Interviewer: The target is a bacteriocin immunity protein, with this sequence: MVGMAEPNLESLIKDLYNHARHDLSEDLVAALLETAKKLPTTNEQLQAVRLSGLVNRELLLNPKHPAPELLNLARFIKREEAKYRGTATSALMYEELFKML

The starting minibinder is: DAIDTLKKIAKKFKKAGDEKAVEFAERLIEIFKENDDIHEEVIEILAENIEDLADNGDLEIAHKYLQYILAGLQ

Backbone model:
Amino acid sequence: MVGMAEPNLESLIKDLYNHARHDLSEDLVAALLETAKKLPTTNEQLQAVRLSGLVNRELLLNPKHPAPELLNLARFIKREEAKYRGTATSALMYEELFKML
Amino acid sequence: DAIDTLKKIAKKFKKAGDEKAVEFAERLIEIFKENDDIHEEVIEILAENIEDLADNGDLEIAHKYLQYILAGLQ
């Protein structure tokens, strides 16, 4: 029975951390913890977009069996990116990809 | 419908004259068809990311992201 009307970033990152952290790269785990610390005092949408690069990298690391919680977070990020009309999203995704290279 | 999305993206690259990105898009379509065990939602998210970059920004960024995805899946 799913009564959740609107998941928020805090719940999504907690679910991912609590249920799947052992299957995630260390960089993503660290980013989830840092995001959780910042959320009470920062913009949720910007924090979601900042996770985009690491979440997408994680999907590429395990494209056949991604954790359901990772997919949930990825879908939330896509919805938040759409609200920015893509401009901020493109720059942030590009910056995160460069950090990984 | 991620494969349809990638076909639209390939047409955009072809219209722009970026034949290398057309090849990359077609290769990614082939990978998705040949690897039926890649999770469908992963395929959809990756294709949407490329489309968002191509529609919102500049095809050069979309080209680089497409190349990045191929490197990760090959």
């Amino acid at each position: 029975m799913v009564g959740m009307a609107e998941p928020n970033l805090e719940s999504l990152i907690k679910d991912l951390y609590n249920h799947a952290r052992h299957d995630l790269s260390e960089d993503l785990v660290a980013a989830l913890l840092e995001t959780a610390k910042k959320l009470p005092t920062t913009n949720e949408q910007l924090q979601a977009v900042r996770l985009s690069g690491l979440v997408n990298r994680e999907l590429l690391l395990n494209p056949k069996h991604p954790a359901p919680e990772l997919l949930n977070l990825a879908r939330f990020i896509k919805r938040e990116e759409a609200k920015y009309r893509g401009t901020a999203t493109s720059a942030l995704m590009y910056e995160e990809l460069f950090k990984m290279l | 419908d991620a494969i349809d999305t990638l076909k639209k993206i390939a047409k955009k690259f072809k219209k722009a004259g970026d034949e290398k990105a057309v090849e990359f898009a077609e290769r990614l379509i082939e990978i998705f068809k040949e690897n039926d065990d890649i999770h469908e939602e992963v395929i959809e998210i990756l294709a949407e990311n490329i489309e968002d970059l191509a529609d919102n920004g500049d095809l050069e960024i979309a080209h680089k992201y497409l190349q990045y995805i191929l490197a990760g899946l090959q």

Designer: All structures and binding effects here are computed rather than measured, so they may be mistaken.

Interviewer: What does N56D in the binder's third helix do?

Designer: It is predicted to be beneficial, and this candidate becomes the incumbent. The asparagine hydrogen-bonds to target S90 and the backbone of G86. Aspartate instead forms a salt bridge with target R85 and a hydrogen bond to Y94. The likely gain is a negative charge beside an arginine, with almost no change in size.

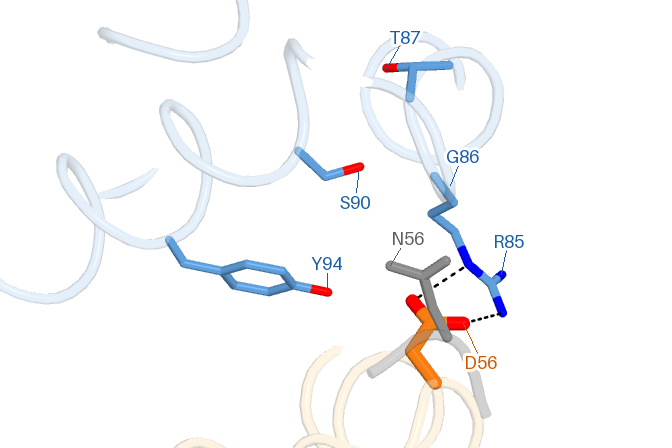
Binder N56D, with the old side chain in gray, the new one in orange, and target R85, G86, S90 and Y94 in blue. Here and below, any dashes link polar atoms that lie close in one sampled model; the text goes by what most predictions agree on, which may be fewer bonds.

Interviewer: And Y65M, in the fourth helix?

Designer: That candidate scores far below the incumbent. Tyrosine rests against target L97, whereas methionine meets Y94 and F98. Elsewhere, binder I45 leaves target L59, and binder N49 loses its hydrogen bond to target N56. A flexible chain may seat the helices less well than the rigid ring does.

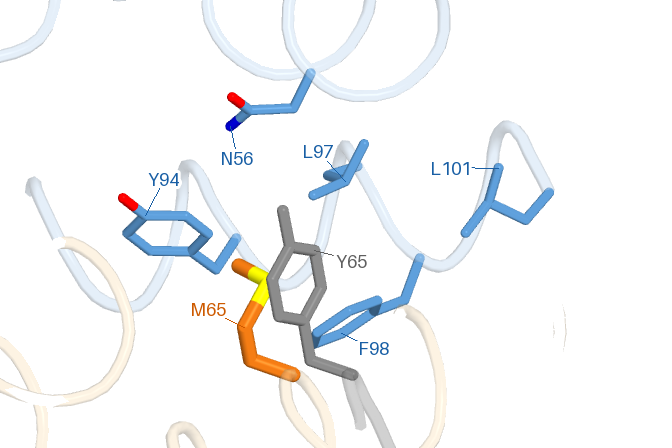
Binder Y65M with target Y94, L97 and F98.

Interviewer: How does I61D fare, one turn earlier?

Designer: It is predicted to be neutral, so isoleucine stays. Either side chain touches target F98, and with aspartate present, binder L53 also reaches that ring. This added contact may make up for the lost hydrophobic bulk.

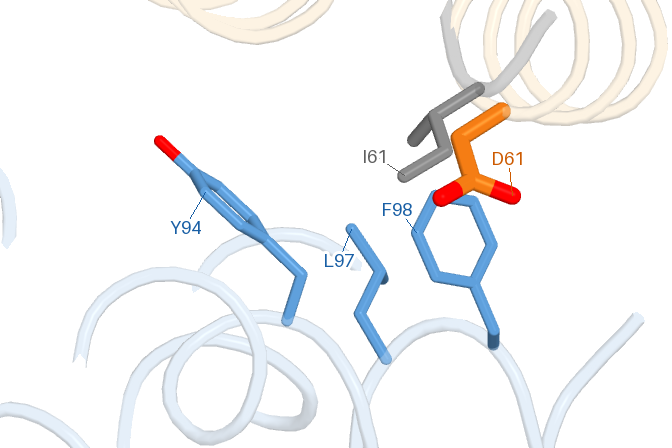
Binder I61D beside target Y94, L97 and F98.

Interviewer: What about Y65W?

Designer: Computed binding goes down. Tryptophan keeps the tyrosine's contact with target L97 and adds target N56 and Y94, so the contacts alone don't explain the decline. Touching more of the target need not mean fitting it better.

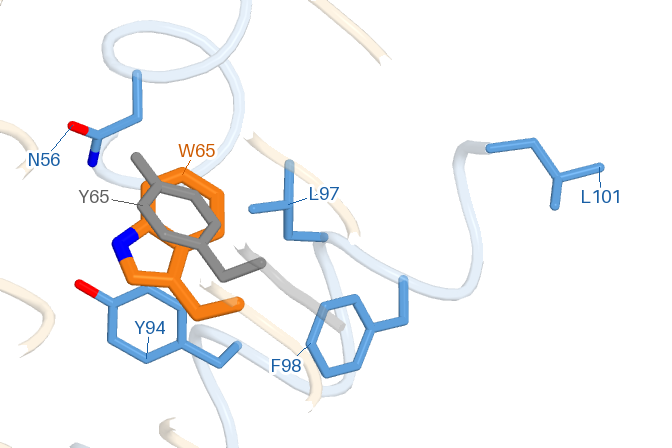
Binder Y65W among target N56, Y94 and L97.

Interviewer: Back in the third helix, what happens with L46D?

Designer: It comes out far behind in the prediction. Leucine lies against target L60, while aspartate only grazes target N56, and the salt bridge from binder D52 to target K78 disappears. Pairing leucines shelters both from water, so a short, charged group is probably costly here.

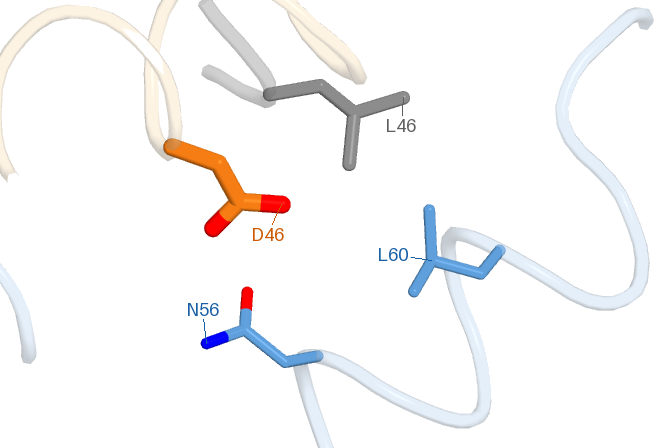
Binder L46D with target N56 and L60.

Interviewer: And V42Y, in the same helix?

Designer: It is predicted to be strongly deleterious. Valine nestles among target L59, P63 and P66, but with tyrosine the binder cannot be placed reliably. The ring may be too big for that spot, though there are no trustworthy new contacts to confirm it.

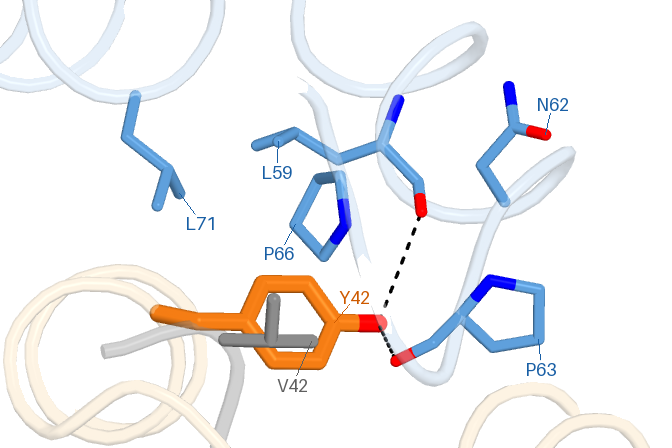
Binder V42Y near target L59, P63 and P66.

Interviewer: What does N49D give?

Designer: It scores below the incumbent. Asparagine hydrogen-bonds to target N56 and K78. Aspartate keeps the former bond and makes a salt bridge with K78, but it also sits near the negative charge of target E81. Repulsion plausibly outweighs the new attraction.

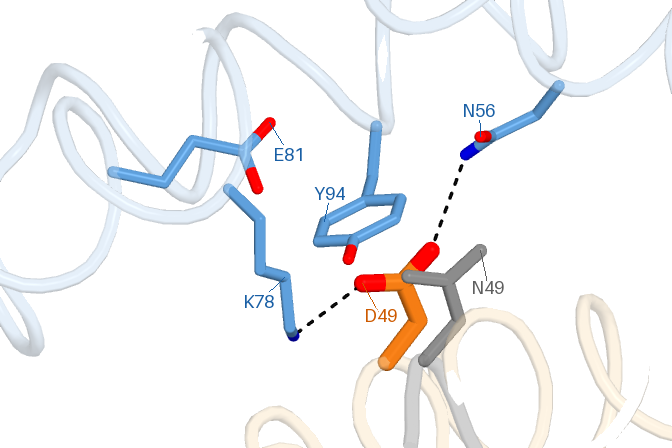
Binder N49D with target N56, K78 and E81.

Interviewer: How about I69S, in the fourth helix?

Designer: Computed binding drops. Both isoleucine and serine merely brush target L60, so the interface offers little explanation. Serine is less hydrophobic and a poor helix former, and it might unsettle the binder's own structure.

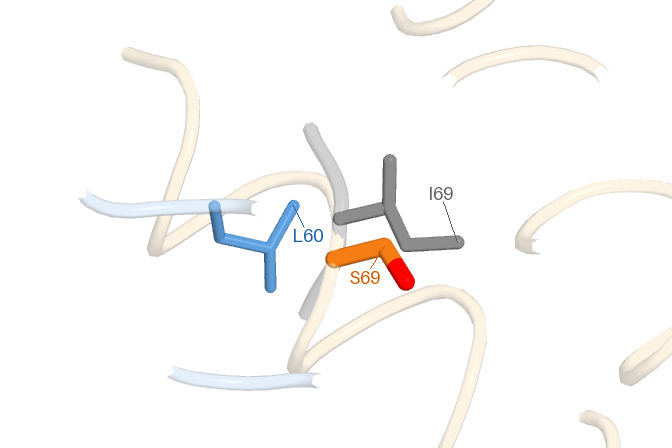
Binder I69S beside target L60.

Interviewer: Further along that helix, what about G72M?

Designer: It comes out ahead in the prediction and joins N56D in the incumbent. Glycine hardly reaches target L60, whereas methionine lies against both L60 and L61. A long nonpolar side chain probably helps by covering leucine surface that glycine leaves open.

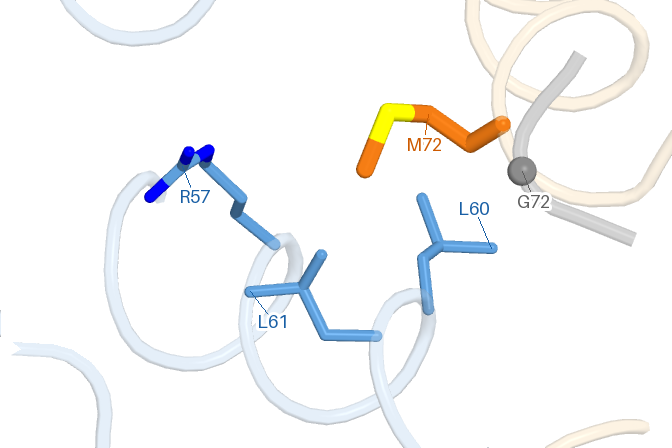
Binder G72M with target R57, L60 and L61.

Interviewer: What is the effect of Y68F?

Designer: The replacement is predicted to be deleterious. Phenylalanine retains the tyrosine's contacts with target L60, L97 and L101 and adds R57, while binder D56 no longer rests on target G86. The missing hydroxyl has no evident hydrogen-bond partner on the target, so the cause is unclear.

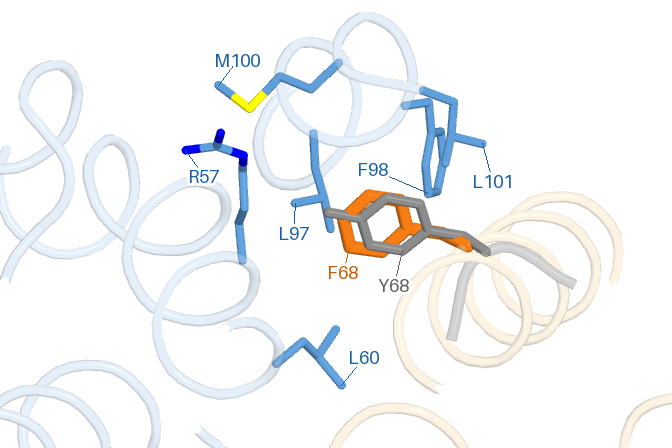
Binder Y68F among target R57, L60, L97 and L101.

Interviewer: And I61E?

Designer: It scores about level with the incumbent, which is retained. Isoleucine here touches target Y94, and glutamate touches F98 instead. Binder D52 also gains a salt bridge to target R85, which may offset any cost of putting a charge near aromatic rings.

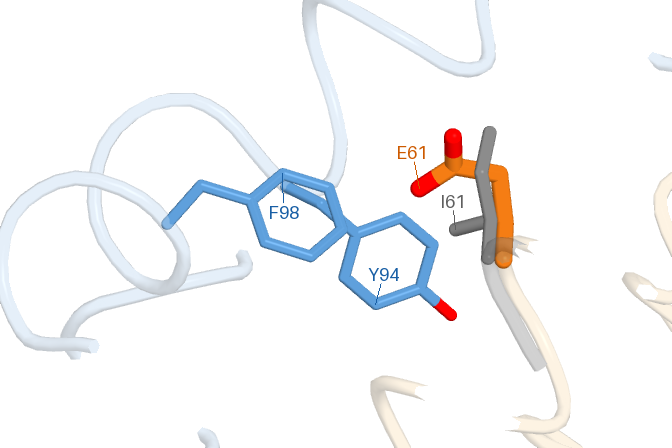
Binder I61E beside target Y94 and F98.

Interviewer: How does I45Y do, in the third helix?

Designer: Computed binding goes up, and the replacement is carried forward with N56D and G72M. Isoleucine contacts target L59 and R75, while tyrosine spans target N56, L59 and K78. A broad ring may suit this mix of polar and nonpolar surface. Binder D52 and D56 also form salt bridges with target R85, although binder E44 loses its bridge to target R75, so some of the benefit could be indirect.

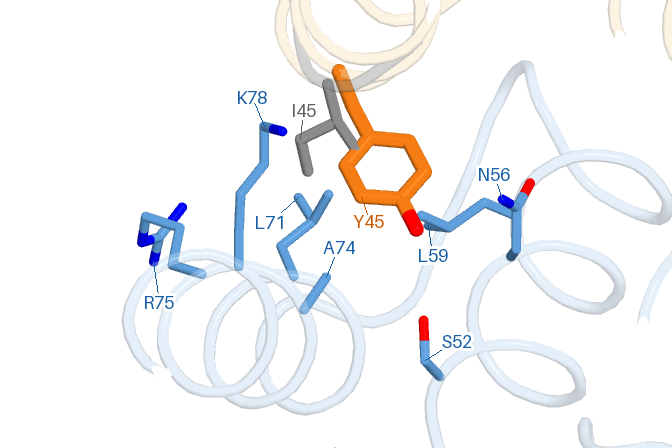
Binder I45Y with target N56, L59, R75 and K78.

Interviewer: What does Y65Q do to this incumbent?

Designer: Computed binding falls sharply. Tyrosine now hydrogen-bonds to target N56 and presses against Y94, L97 and F98, whereas glutamine only skims target N56 and L97. With methionine and tryptophan also behind, the site seems to favor tyrosine's particular shape, and perhaps its polar tip.

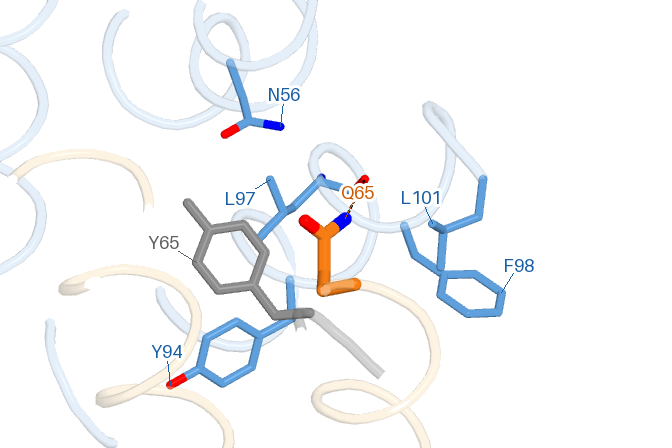
Binder Y65Q among target N56, Y94, L97 and F98.

Interviewer: What about L46R?

Designer: The candidate scores far below the incumbent. Like leucine, arginine touches target L60, and it adds a hydrogen bond to the backbone of target N56, but binder N49 loses its bond to target K78. Since aspartate also does badly, burying a charge of either sign is the likely problem.

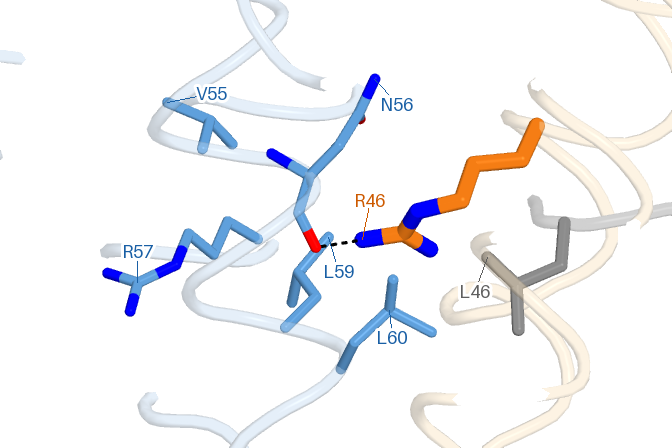
Binder L46R near target N56 and L60.

Interviewer: And L53F, later in the third helix?

Designer: It comes out behind in the prediction. Leucine leans on target Y94, while phenylalanine finds no lasting partner on the target. Binder D56 also lets go of target G86, and binder Y65 of target Y94, suggesting that the larger ring disturbs its neighbors.

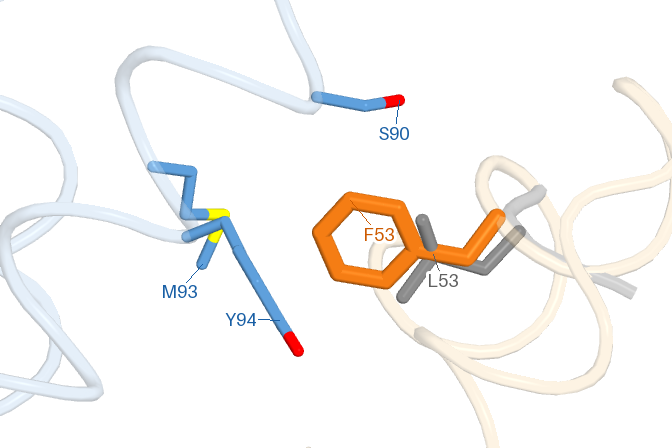
Binder L53F with target S90, M93 and Y94.

Interviewer: How does I61D fare in the present incumbent?

Designer: This time it is predicted to be deleterious. Isoleucine now contacts target A91, Y94 and F98, and aspartate keeps only F98. The salt bridge between binder K64 and target E95 goes too, as does the hold of binder D56 on target G86. A once neutral replacement apparently becomes costly when the position is more involved in the interface.

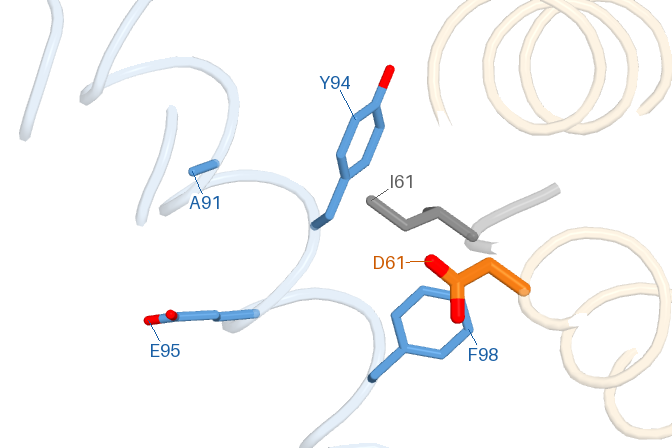
Binder I61D beside target A91, Y94, E95 and F98.

Interviewer: And Y68F in this setting?

Designer: Again it scores below the incumbent. Tyrosine touches target L60, L97, F98 and L101, while phenylalanine gives up L97 and F98 and picks up R57. The hydroxyl may help position the ring, but the earlier Y68F candidate falls behind without such losses, so they cannot be the whole explanation.

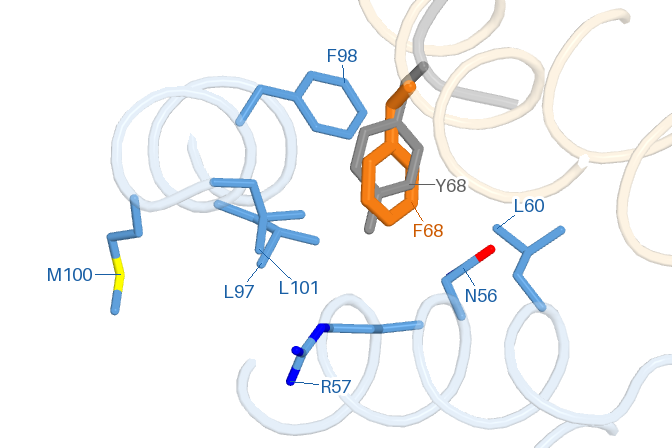
Binder Y68F with target R57, L60, L97, F98 and L101.

Interviewer: What does N49D do here?

Designer: It is predicted to be strongly deleterious. Asparagine hydrogen-bonds to target K78. Aspartate makes a salt bridge there and bonds to target N56, but again lies close to E81. Binder D56 also loses target G86, and binder K64 its bridge to target E95. Charge repulsion fits both N49D candidates, and these further losses may explain the larger penalty.

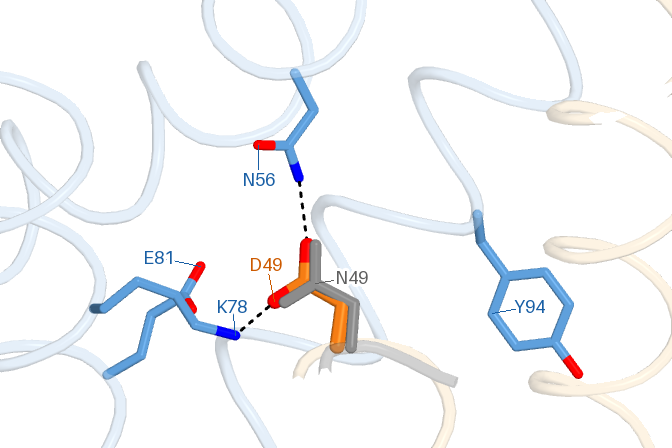
Binder N49D near target N56, K78 and E81.

Interviewer: Which design comes out best overall?

Designer: N56D+G72M+I45Y, which scores far above the starting design and has a confidently predicted interface. Its sequence is: DAIDTLKKIAKKFKKAGDEKAVEFAERLIEIFKENDDIHEEVIEYLAENIEDLADDGDLEIAHKYLQYILAMLQ

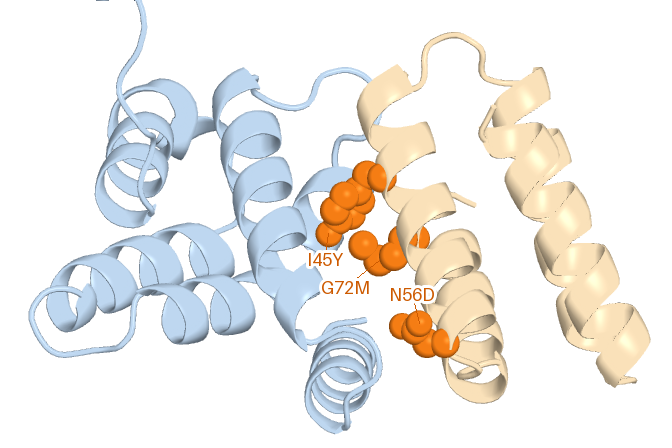
The whole final complex, with the target in pale blue, the binder in pale orange, and the side chains from I45Y, N56D and G72M as orange spheres.

Interviewer: So what does this target want from a binder?

Designer: The predictions favor a close-fitting hydrophobic face on the binder's third and fourth helices. Target L60 is central, met by binder L46, Y68, I69, M72 and L73, with the methionine extending the cover to target L61 and L101. Tyrosine is the preferred residue among those tried at binder positions 65 and 68, against target L97 and F98, and at 45, across target N56, L59 and K78. Aliphatic side chains suit binder V42, by the target's prolines, and binder L53 and I61, by target Y94.

Around that face, the predictions favor polar groups matched to all their neighbors. An acid at binder 56 pairs with target R85, alongside binder D52, while position 49 does better as a neutral amide, probably because target E81 lies close to K78. The model also links binder D37, H39 and E41 to target K64, the P63 backbone and R75 respectively, though no candidate tests them.

The predictions argue against charge at binder 46, an acid at 49, bulky rings at 42 or 53, serine at 69, and giving up the tyrosines at 65 or 68. An acid at 61 brings no predicted gain at best, and aspartate there becomes a liability once the isoleucine is well engaged with the target.